Minibinder variants against a Limnohabitans universal stress protein

The target was a universal stress protein from an unclassified Limnohabitans.

Target sequence: MTMFKKILVPTDGSDTSKKAVATALQLALERKSQVRLIHAIDELAYVSSHEYAGEMVGYAREYGAKILAEGLEFMKSMGVEGDTKLIDFAGARLGDTVADEALSWGADLIVLGTHGRRGIGRFLLGSGAEQVTRLAPVPVLMVRNPEAKDS

Starting minibinder sequence: MSKEKLIAEAKIAKELFEFFKAQGWAVHPAGYDKGDPDDPTIILTVYPADDDDEDDEEEFEAFEEEVDRRLERQ

Folding the sequences together gives this model.
């Protein structure tokens, strides 16, 4: 029996987050853990632009649902047990939102990609991984892109 | 934070270290300080290793020693 049975994986559909998802799924397959993929939207950020807020929230929800559907399909194809959840954190801090989800679902581990914002899908918060790790109530595994173009 | 939580998190970190080292990956402990010294979070960074990642075993041993020191203070 592994020490981490439930793995929470925030994802934004970027290449970096997809590598983190793949790594989490490989780990979960080996350890027979469950995975929950989450995508978080700050709907209030769109309200601050007020002019097209309703349409932009709709697009964000559709995009998030598509990311999660693709991730679920990948998870099932690998034989990993799990589900997905789309979360609106309504102007709260993203790190608190991920922490609350980890606690309520009972996650033992959070898996994140590093440099997920480099190409800038502003997926969790440009520096969202730092906020999530700072507020996480459980260990965090950060997966870095193996192609370090910055060296 | 309770001693039980810190022990459990340290065991998770050890399991992850062993899993990824067996895959030929680098494993770097990255701080467990949330800005609140009474509620640390264990963080590991992993990626496929190259020739420049030779010291991570020493880093992990130092990390484990720090966890042991915290357990003794609590």
């Amino acid at each position: 029996m592994t020490m981490f049975k439930k793995i929470l994986v925030p994802t934004d559909g970027s290449d970096t987050s997809k590598k983190a998802v793949a790594t989490a799924l490989q780990l979960a397959l080996e350890r027979k853990s469950q995975v929950r993929l989450i995508h978080a939207i700050d709907e209030l950020a769109y309200v601050s632009s007020h002019e097209y807020a309703g349409e932009m929230v709709g697009y964000a929800r559709e995009y998030g649902a598509k990311i999660l559907a693709e991730g679920l399909e990948f998870m099932k194809s690998m034989g990993v047990e799990g589900d997905t959840k789309l979360i609106d954190f309504a102007g709260a801090r993203l790190g608190d939102t991920v922490a609350d989800e980890a606690l309520s679902w009972g996650a033992d581990l959070i898996v994140l990609g590093t440099h997920g914002r480099r190409g800038i899908g502003r997926f969790l918060l440009g520096s969202g991984a730092e906020q999530v790790t700072r507020l996480a109530p459980v260990p965090v595994l950060m997966v870095r892109n193996p192609e370090a173009k910055d060296s | 934070m309770s001693k039980e939580k810190l022990i459990a998190e340290a065991k998770i970190a050890k399991e992850l270290f062993e899993f990824f080292k067996a895959q030929g990956w680098a494993v770097h402990p990255a701080g467990y300080d949330k800005g609140d010294p009474d509620d640390p979070t264990i963080i590991l960074t992993v990626y496929p290793a190259d020739d420049d990642d030779e010291d991570d075993e020493e880093e992990f041993e130092a990390f484990e020693e720090e966890v042991d020191r915290r357990l003794e203070r609590q």

All structures and changes in binding described here were predicted by computer, not measured in the lab.

1. The first variant carried F20I, and the predicted call was greatly reduced binding. F20, in the binder's first helix, had rested against target T23 and L141, touching both a helix and a strand. With isoleucine there, the binder could not be placed reliably on the target. A shorter, branched side chain probably could not fill the space taken by the flat aromatic ring. The starting design was kept.

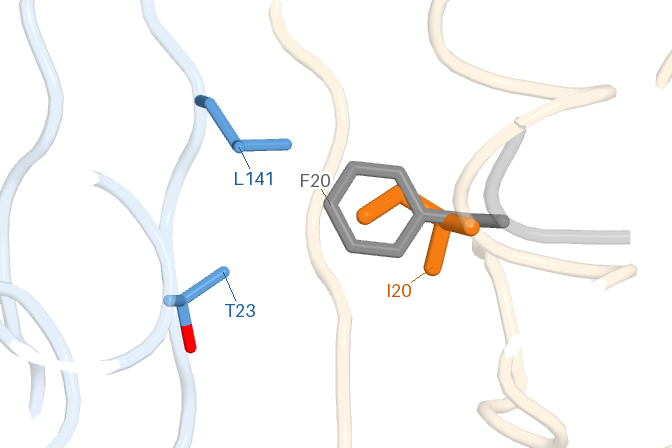
F20I beside target T23 and L141, with the old side chain in gray, the new one in orange and target residues in blue. The close-ups each come from a single predicted structure, whose polar contacts are dashed; a bond that most other predictions lack is treated as absent in the text.

2. E15R was predicted to weaken binding to the target. E15, also in the binder's first helix, had formed a salt bridge with target R31 and hydrogen bonds to T2 and the backbone of M3. Arginine lay against target M3 and F4 but made none of those polar contacts, and binder I12 and P48 lost touch with target M3 and P146, respectively. A positive side chain was probably a poor neighbor for target R31, and E15 stayed.

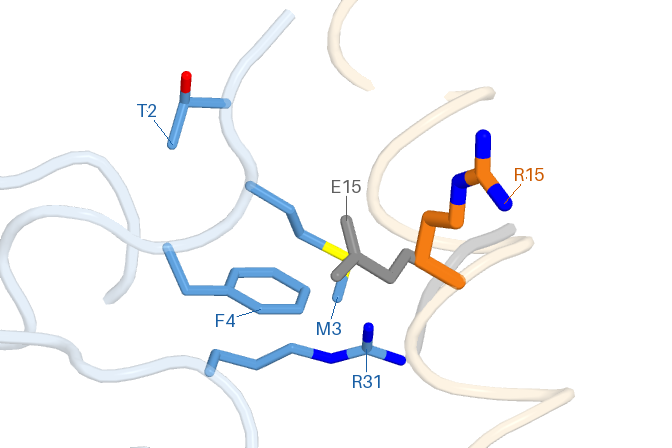
E15R with target T2, M3, F4 and R31.

3. The variant with F19Y, W25L and I43V was compared with the best design so far, and its predicted binding was about equivalent. In the first helix, Y19 kept the ring's contacts with target L27 and E30 and added a hydrogen bond to E30. In the first strand, L25 lost the tryptophan's contact with target T23. In the second strand, V43 touched target V140 as well as T133, while binder T41 lost its hydrogen bond to the backbone of target A136. Gains and losses may have canceled, and none of the replacements was kept.

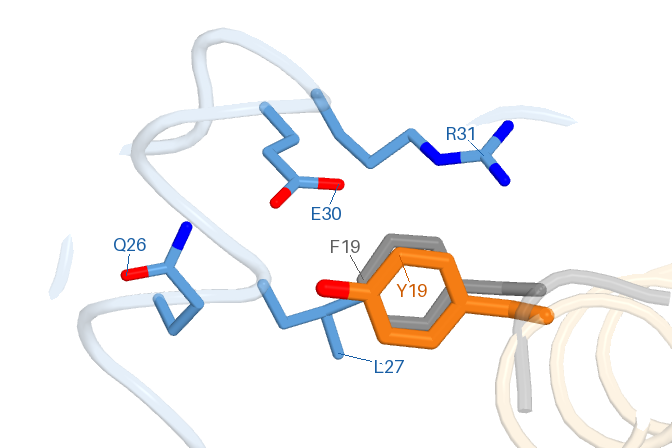
F19Y with target Q26, L27, E30 and R31.

4. With E9H, the binder was expected to bind the target more avidly. Glutamate at this first-helix position had touched only target P139, whereas histidine lay against both V138 and P139. A largely uncharged ring plausibly suited this nonpolar stretch of loop better than a carboxylate did. The gain came even though binder P48 lost contact with target P146, and this variant became the best design so far.

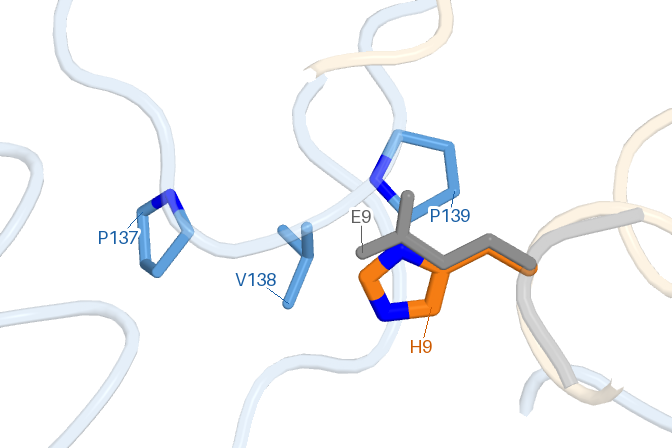
E9H next to target P137, V138 and P139.

5. I43Y, V46D and D50N together gave a predicted binder far poorer than the best design so far. Binder V46 had nestled against target L141 and V143 while its backbone paired with M142 and R144. Aspartate lost all of this and only grazed target P146, and the binder shifted position. Y43 leaned on target M142, and N50 gave up the aspartate's salt bridge with target R118. A charge at the nonpolar site of V46 was a likely cause, though it was not tested alone. The variant was dropped.

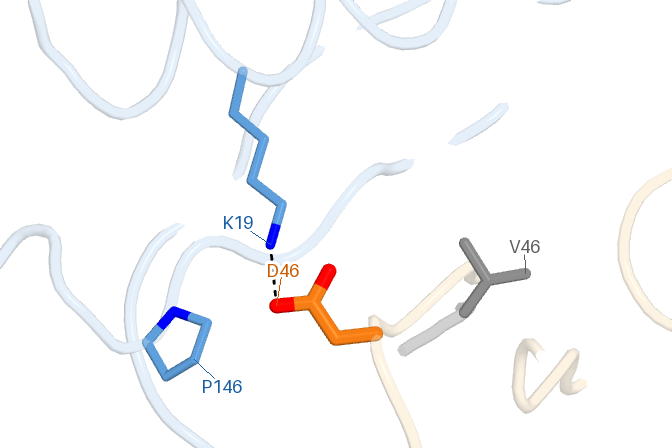
V46D with target K19 and P146, the old binder overlaid on the new pose.

6. For K11Q, the prediction was essentially no effect on binding. In the model of the best design so far, K11 in the first helix had no consistent contact with the target, while glutamine rested on target M3. This contact near the end of the target chain apparently added little, and the replacement was not carried forward.

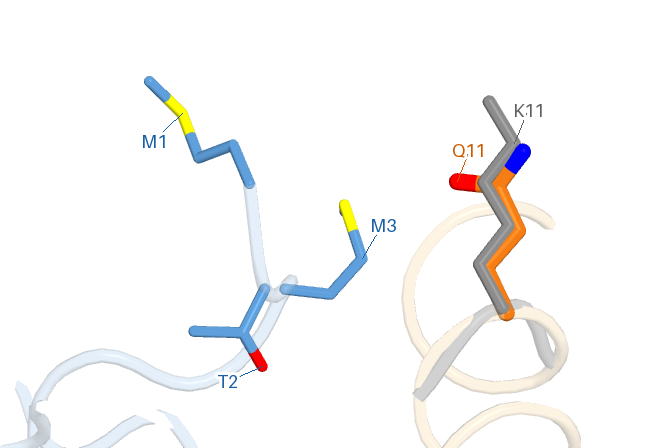
K11Q near target M1, T2 and M3.

7. E15H, L16Q and F19Q were predicted to weaken binding sharply. Along the binder's first helix, E15 had touched target T2 and F4, L16 had sat among target F4, L27 and L109, and F19 had covered target L27 and E30. No dependable bound arrangement emerged for the variant. Polar glutamines probably spoiled the hydrophobic face of the helix, although the share of each replacement could not be separated. All were discarded.

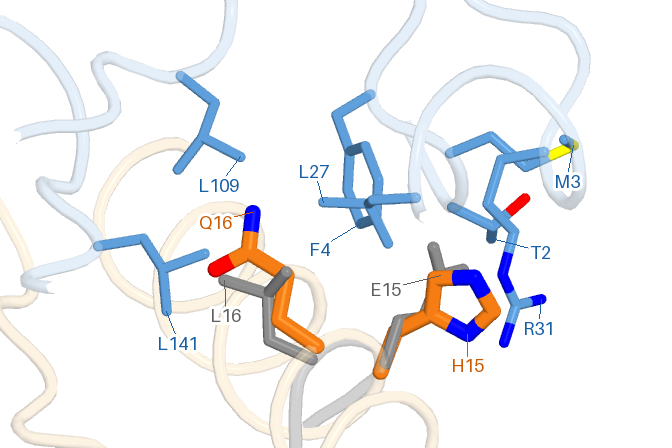
L16Q and E15H overlaid on the earlier design's pose, with target residues including F4, L27, R31 and L109.

8. The variant with W25L, D33E and D52E was set against the best design so far, and its computed binding was much worse. L25 again lost the contact with target T23. In the binder's loops, position 33 stayed clear of the target, and E52 settled against target R118, which D52 had only brushed. Binder P48 regained target P146. These contacts did not explain so large a drop, particularly as W25L had been tolerated in variant 3. Nothing was carried forward.

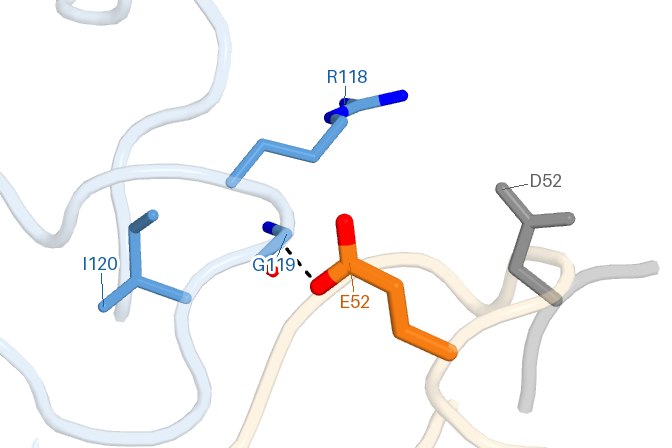
D52E beside target R118, G119 and I120.

9. With H9D, I42E and Y47F, the binder was expected to bind far less avidly. D9 kept target P139 but lost V138. E42 preserved the backbone pairing with target V140 while bringing another carboxylate against P139, and F47 touched target F123 and R144 just as tyrosine had. Placing acidic groups around a nonpolar proline seemed a likelier cause than removing the hydroxyl at position 47, but no replacement was isolated. The variant was set aside.

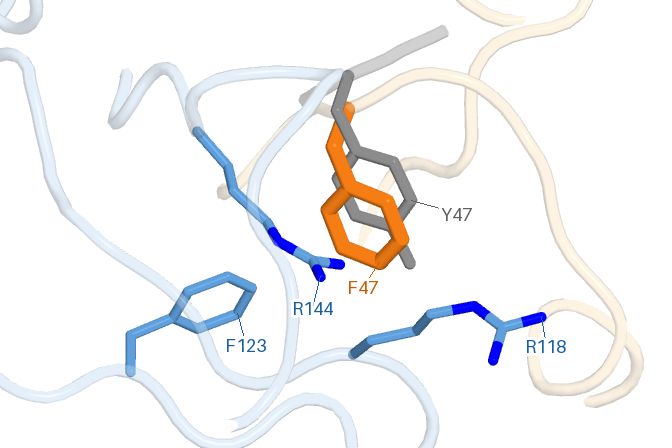
Y47F with target R118, F123 and R144.

10. F19Y, Y32V and Q74L together gave a better predicted binder than the best design so far. Y19 again stayed on target L27 and E30 and added a hydrogen bond to E30, while binder H9 lost target V138. Binder positions 32 and 74 had no lasting target contact before or after. The hydrogen bond may have helped, but F19Y had brought no net gain as part of variant 3, so it could not be given the credit. All three replacements were carried forward with E9H.

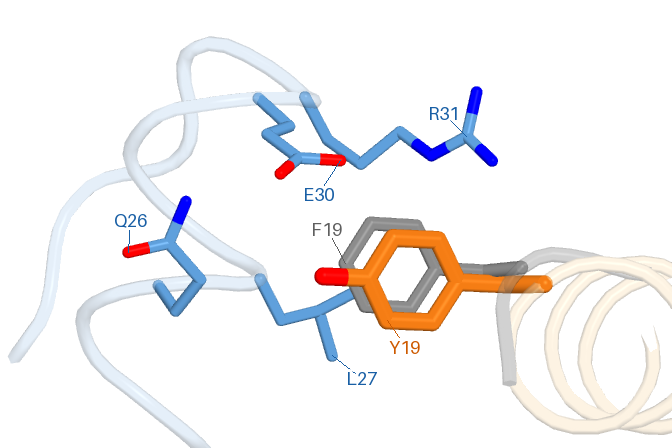
F19Y shown against target Q26, L27, E30 and R31.

11. For I12V, E15Q and V46R, the predicted call was greatly reduced binding. The smaller V12 kept target F4 and P139 but no longer reached M3. Neutral Q15 touched target M3 and F4 and lacked the salt bridge to R31. R46 only skimmed target R144, having lost both the valine's packing on L141 and V143 and its backbone pairing. As in variant 5, a charge at binder position 46 may have pried open the end of the paired strands, though the helix changes could also have contributed. None was kept.

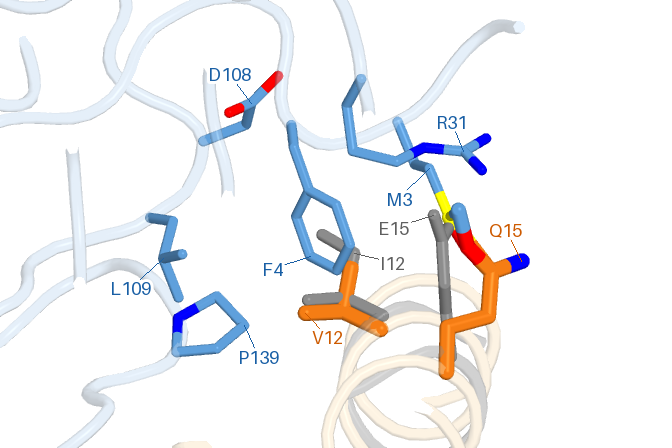
I12V and E15Q with target M3, F4, R31, D108, L109 and P139.

12. Y19W, I43Y and L44F were predicted to weaken binding severely. Binder Y19 had lain on target L27 and E30, I43 had touched target T133, and the backbone of L44 had paired with target V140 and M142. The variant had no trustworthy placement on the target, so its contacts could not be read. Every replacement added bulk, which made crowding a plausible but unconfirmed cause. The best design so far was unchanged.

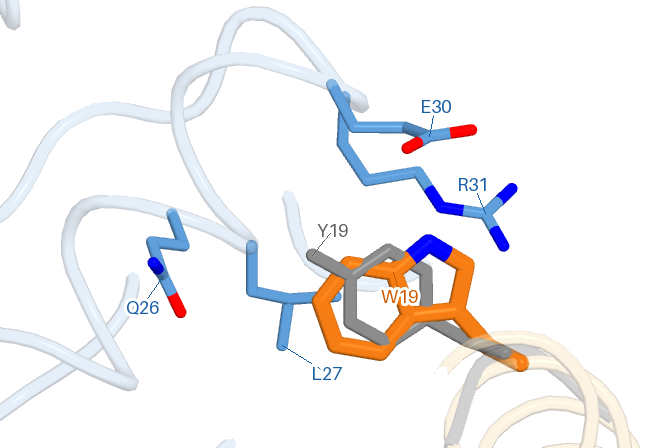
Y19W with target Q26, L27, E30 and R31.

13. The I43V variant was compared with the best design so far, and its modelled binding was about the same. Isoleucine had pressed against target T133, whereas valine, one carbon smaller, made only glancing contact with T133, V140 and M142. Close packing by this side chain therefore appeared to matter little. I43 was retained.

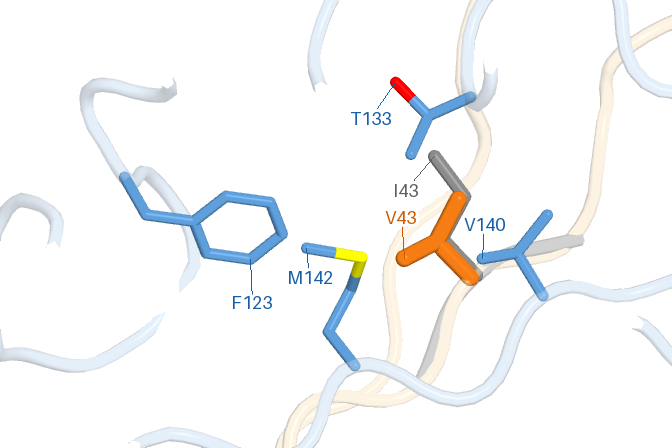
I43V among target F123, T133, V140 and M142.

14. With H9Y, I42L and L44Y, the binder was expected to bind much less avidly. Binder H9 had rested on target P139, and the backbones of I42 and L44 had hydrogen-bonded to the target strand carrying V140 and M142. The variant could not be positioned with confidence. Like variant 12, it put an aromatic ring at position 44, which suggested limited room beside the paired strands, although other replacements were present both times. It was not pursued.

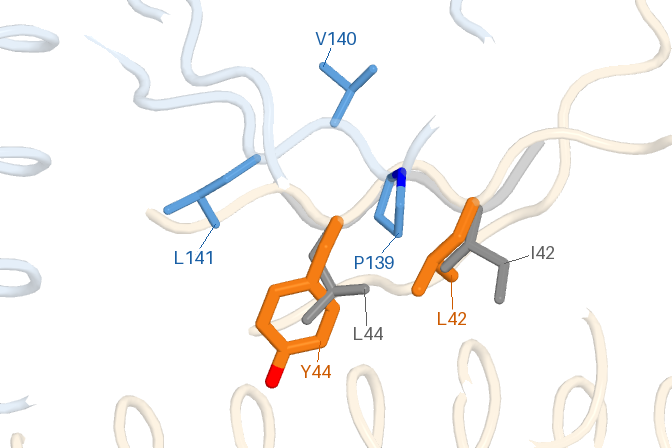
L44Y and I42L beside target P139, V140 and L141.

15. K11E, G31L and D51E together gave a stronger predicted binder than the best design so far. E11 touched target M3, as lysine had in the preceding best design. Neither position 31, in the binder's first strand, nor position 51, in a loop, held a steady target contact before or after, so the contacts did not account for the gain. Leucine generally suits a strand better than flexible glycine and might have steadied the fold, but this was untested. All three replacements were carried forward.

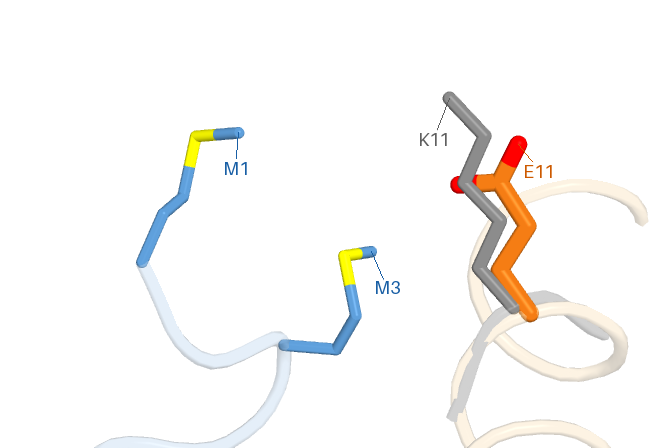
K11E near target M1 and M3.

16. For Y19R, H28M and Y47W, the prediction was no real change in binding. R19 kept the tyrosine's contact with target L27 and formed a salt bridge with E30. M28 touched target F123 where histidine had touched I120, and W47 remained on target R144. Elsewhere, binder F20 and T45 gained packing contacts, while E15 lost its hydrogen bonds to target T2 and M3, and W25 left target T23. These exchanges may have balanced out, and the variant was not adopted.

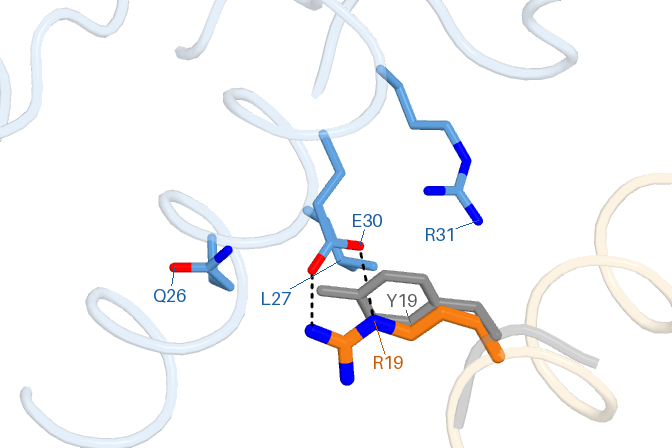
Y19R with target Q26, L27, E30 and R31.

17. F20Y was predicted to leave binding to the target about unchanged. Tyrosine sat against target T23 and L141 just as phenylalanine had. Taken with the large predicted loss from F20I, this suggested that the site needed an aromatic ring and could accommodate a hydroxyl without benefiting from it. F20 stayed.

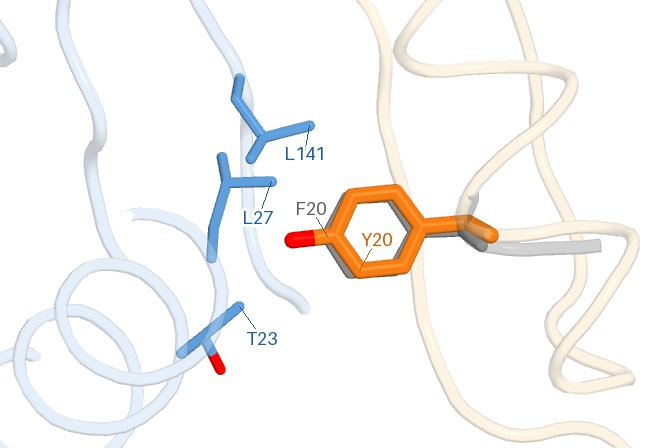
F20Y beside target T23, L27 and L141.

18. The variant with H9V, I12Y and Y19D was weighed against the best design so far, and its computed binding was far worse. V9 kept target P139 but lost V138. Y12 stayed on target M3 and F4 and hydrogen-bonded to the backbone of T2, but no longer touched P139. D19 gave up the packing on target L27 and put a negative charge close to E30. The binder shifted, and its E15 lost its hydrogen bonds to the target. Charge repulsion and extra bulk at position 12 were both plausible causes, and the variant was discarded.

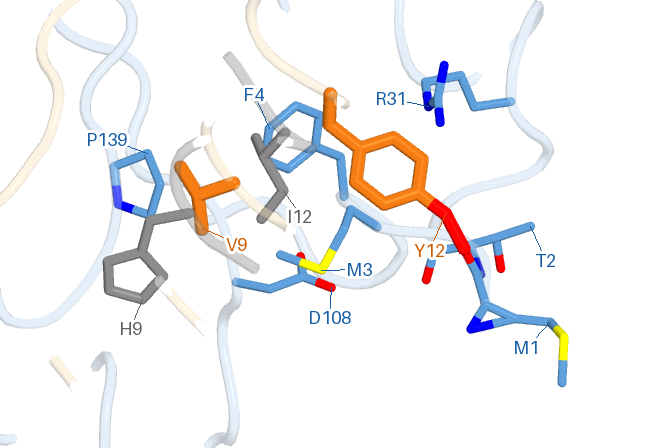
I12Y and H9V with target residues including T2, M3, F4 and P139.

19. With Y19R alone, the binder was expected to bind about as before. Like tyrosine, arginine lay against target L27, and it again formed a salt bridge with E30. Binder F20 gained contact with target L27, but E15 lost its hydrogen bond to target T2, and W25 lost target T23. The long side chain seemed able to stand in for the ring, with no net gain from the added charge pair. Y19 was retained.

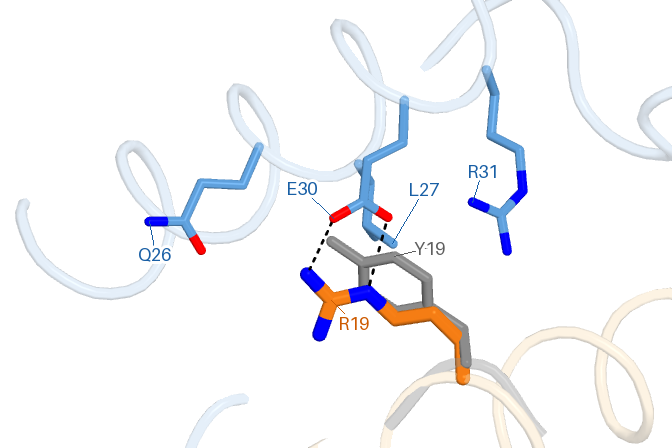
Y19R shown against target Q26, L27, E30 and R31.

The best design overall was variant 15, which carried E9H, K11E, F19Y, G31L, Y32V, D51E and Q74L. It was predicted to bind far better than the starting design, and its interface was modelled with confidence.

Final sequence: MSKEKLIAHAEIAKELFEYFKAQGWAVHPALVDKGDPDDPTIILTVYPADEDDEDDEEEFEAFEEEVDRRLERL

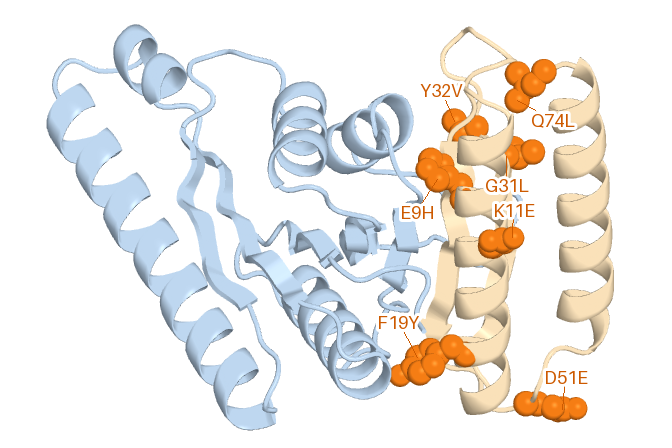
The whole final complex, with the target in pale blue, the binder in pale orange and side chains that differ from the start as orange spheres.

The predictions favored a binder that paired a strand with the target and laid a hydrophobic helix face beside it. Binder I42, L44 and V46 made the backbone hydrogen bonds to target V140, M142 and R144, with the compact, nonpolar V46 also fitting against target L141 and V143. On the helix, aliphatic I12 and L16 covered the patch formed by target M3, F4, L27, L109 and P139, and position 20 called for an aromatic ring against target T23 and L141.

Around that core, the predictions favored histidine at binder position 9, beside target V138 and P139, and glutamate at position 15, near target R31. Position 19 accepted phenylalanine, tyrosine or arginine, each able to reach target L27 without repelling E30. Positions 11 and 43 tolerated glutamine and valine, respectively.

The clearest things to avoid were losing the ring at binder position 20 and reversing the charge at 15, each tested alone. Large predicted losses also accompanied a charge at 42 or 46, an aromatic ring at 12 or 44, glutamine at 16 and aspartate at 9 or 19, although these appeared only in combination with other replacements.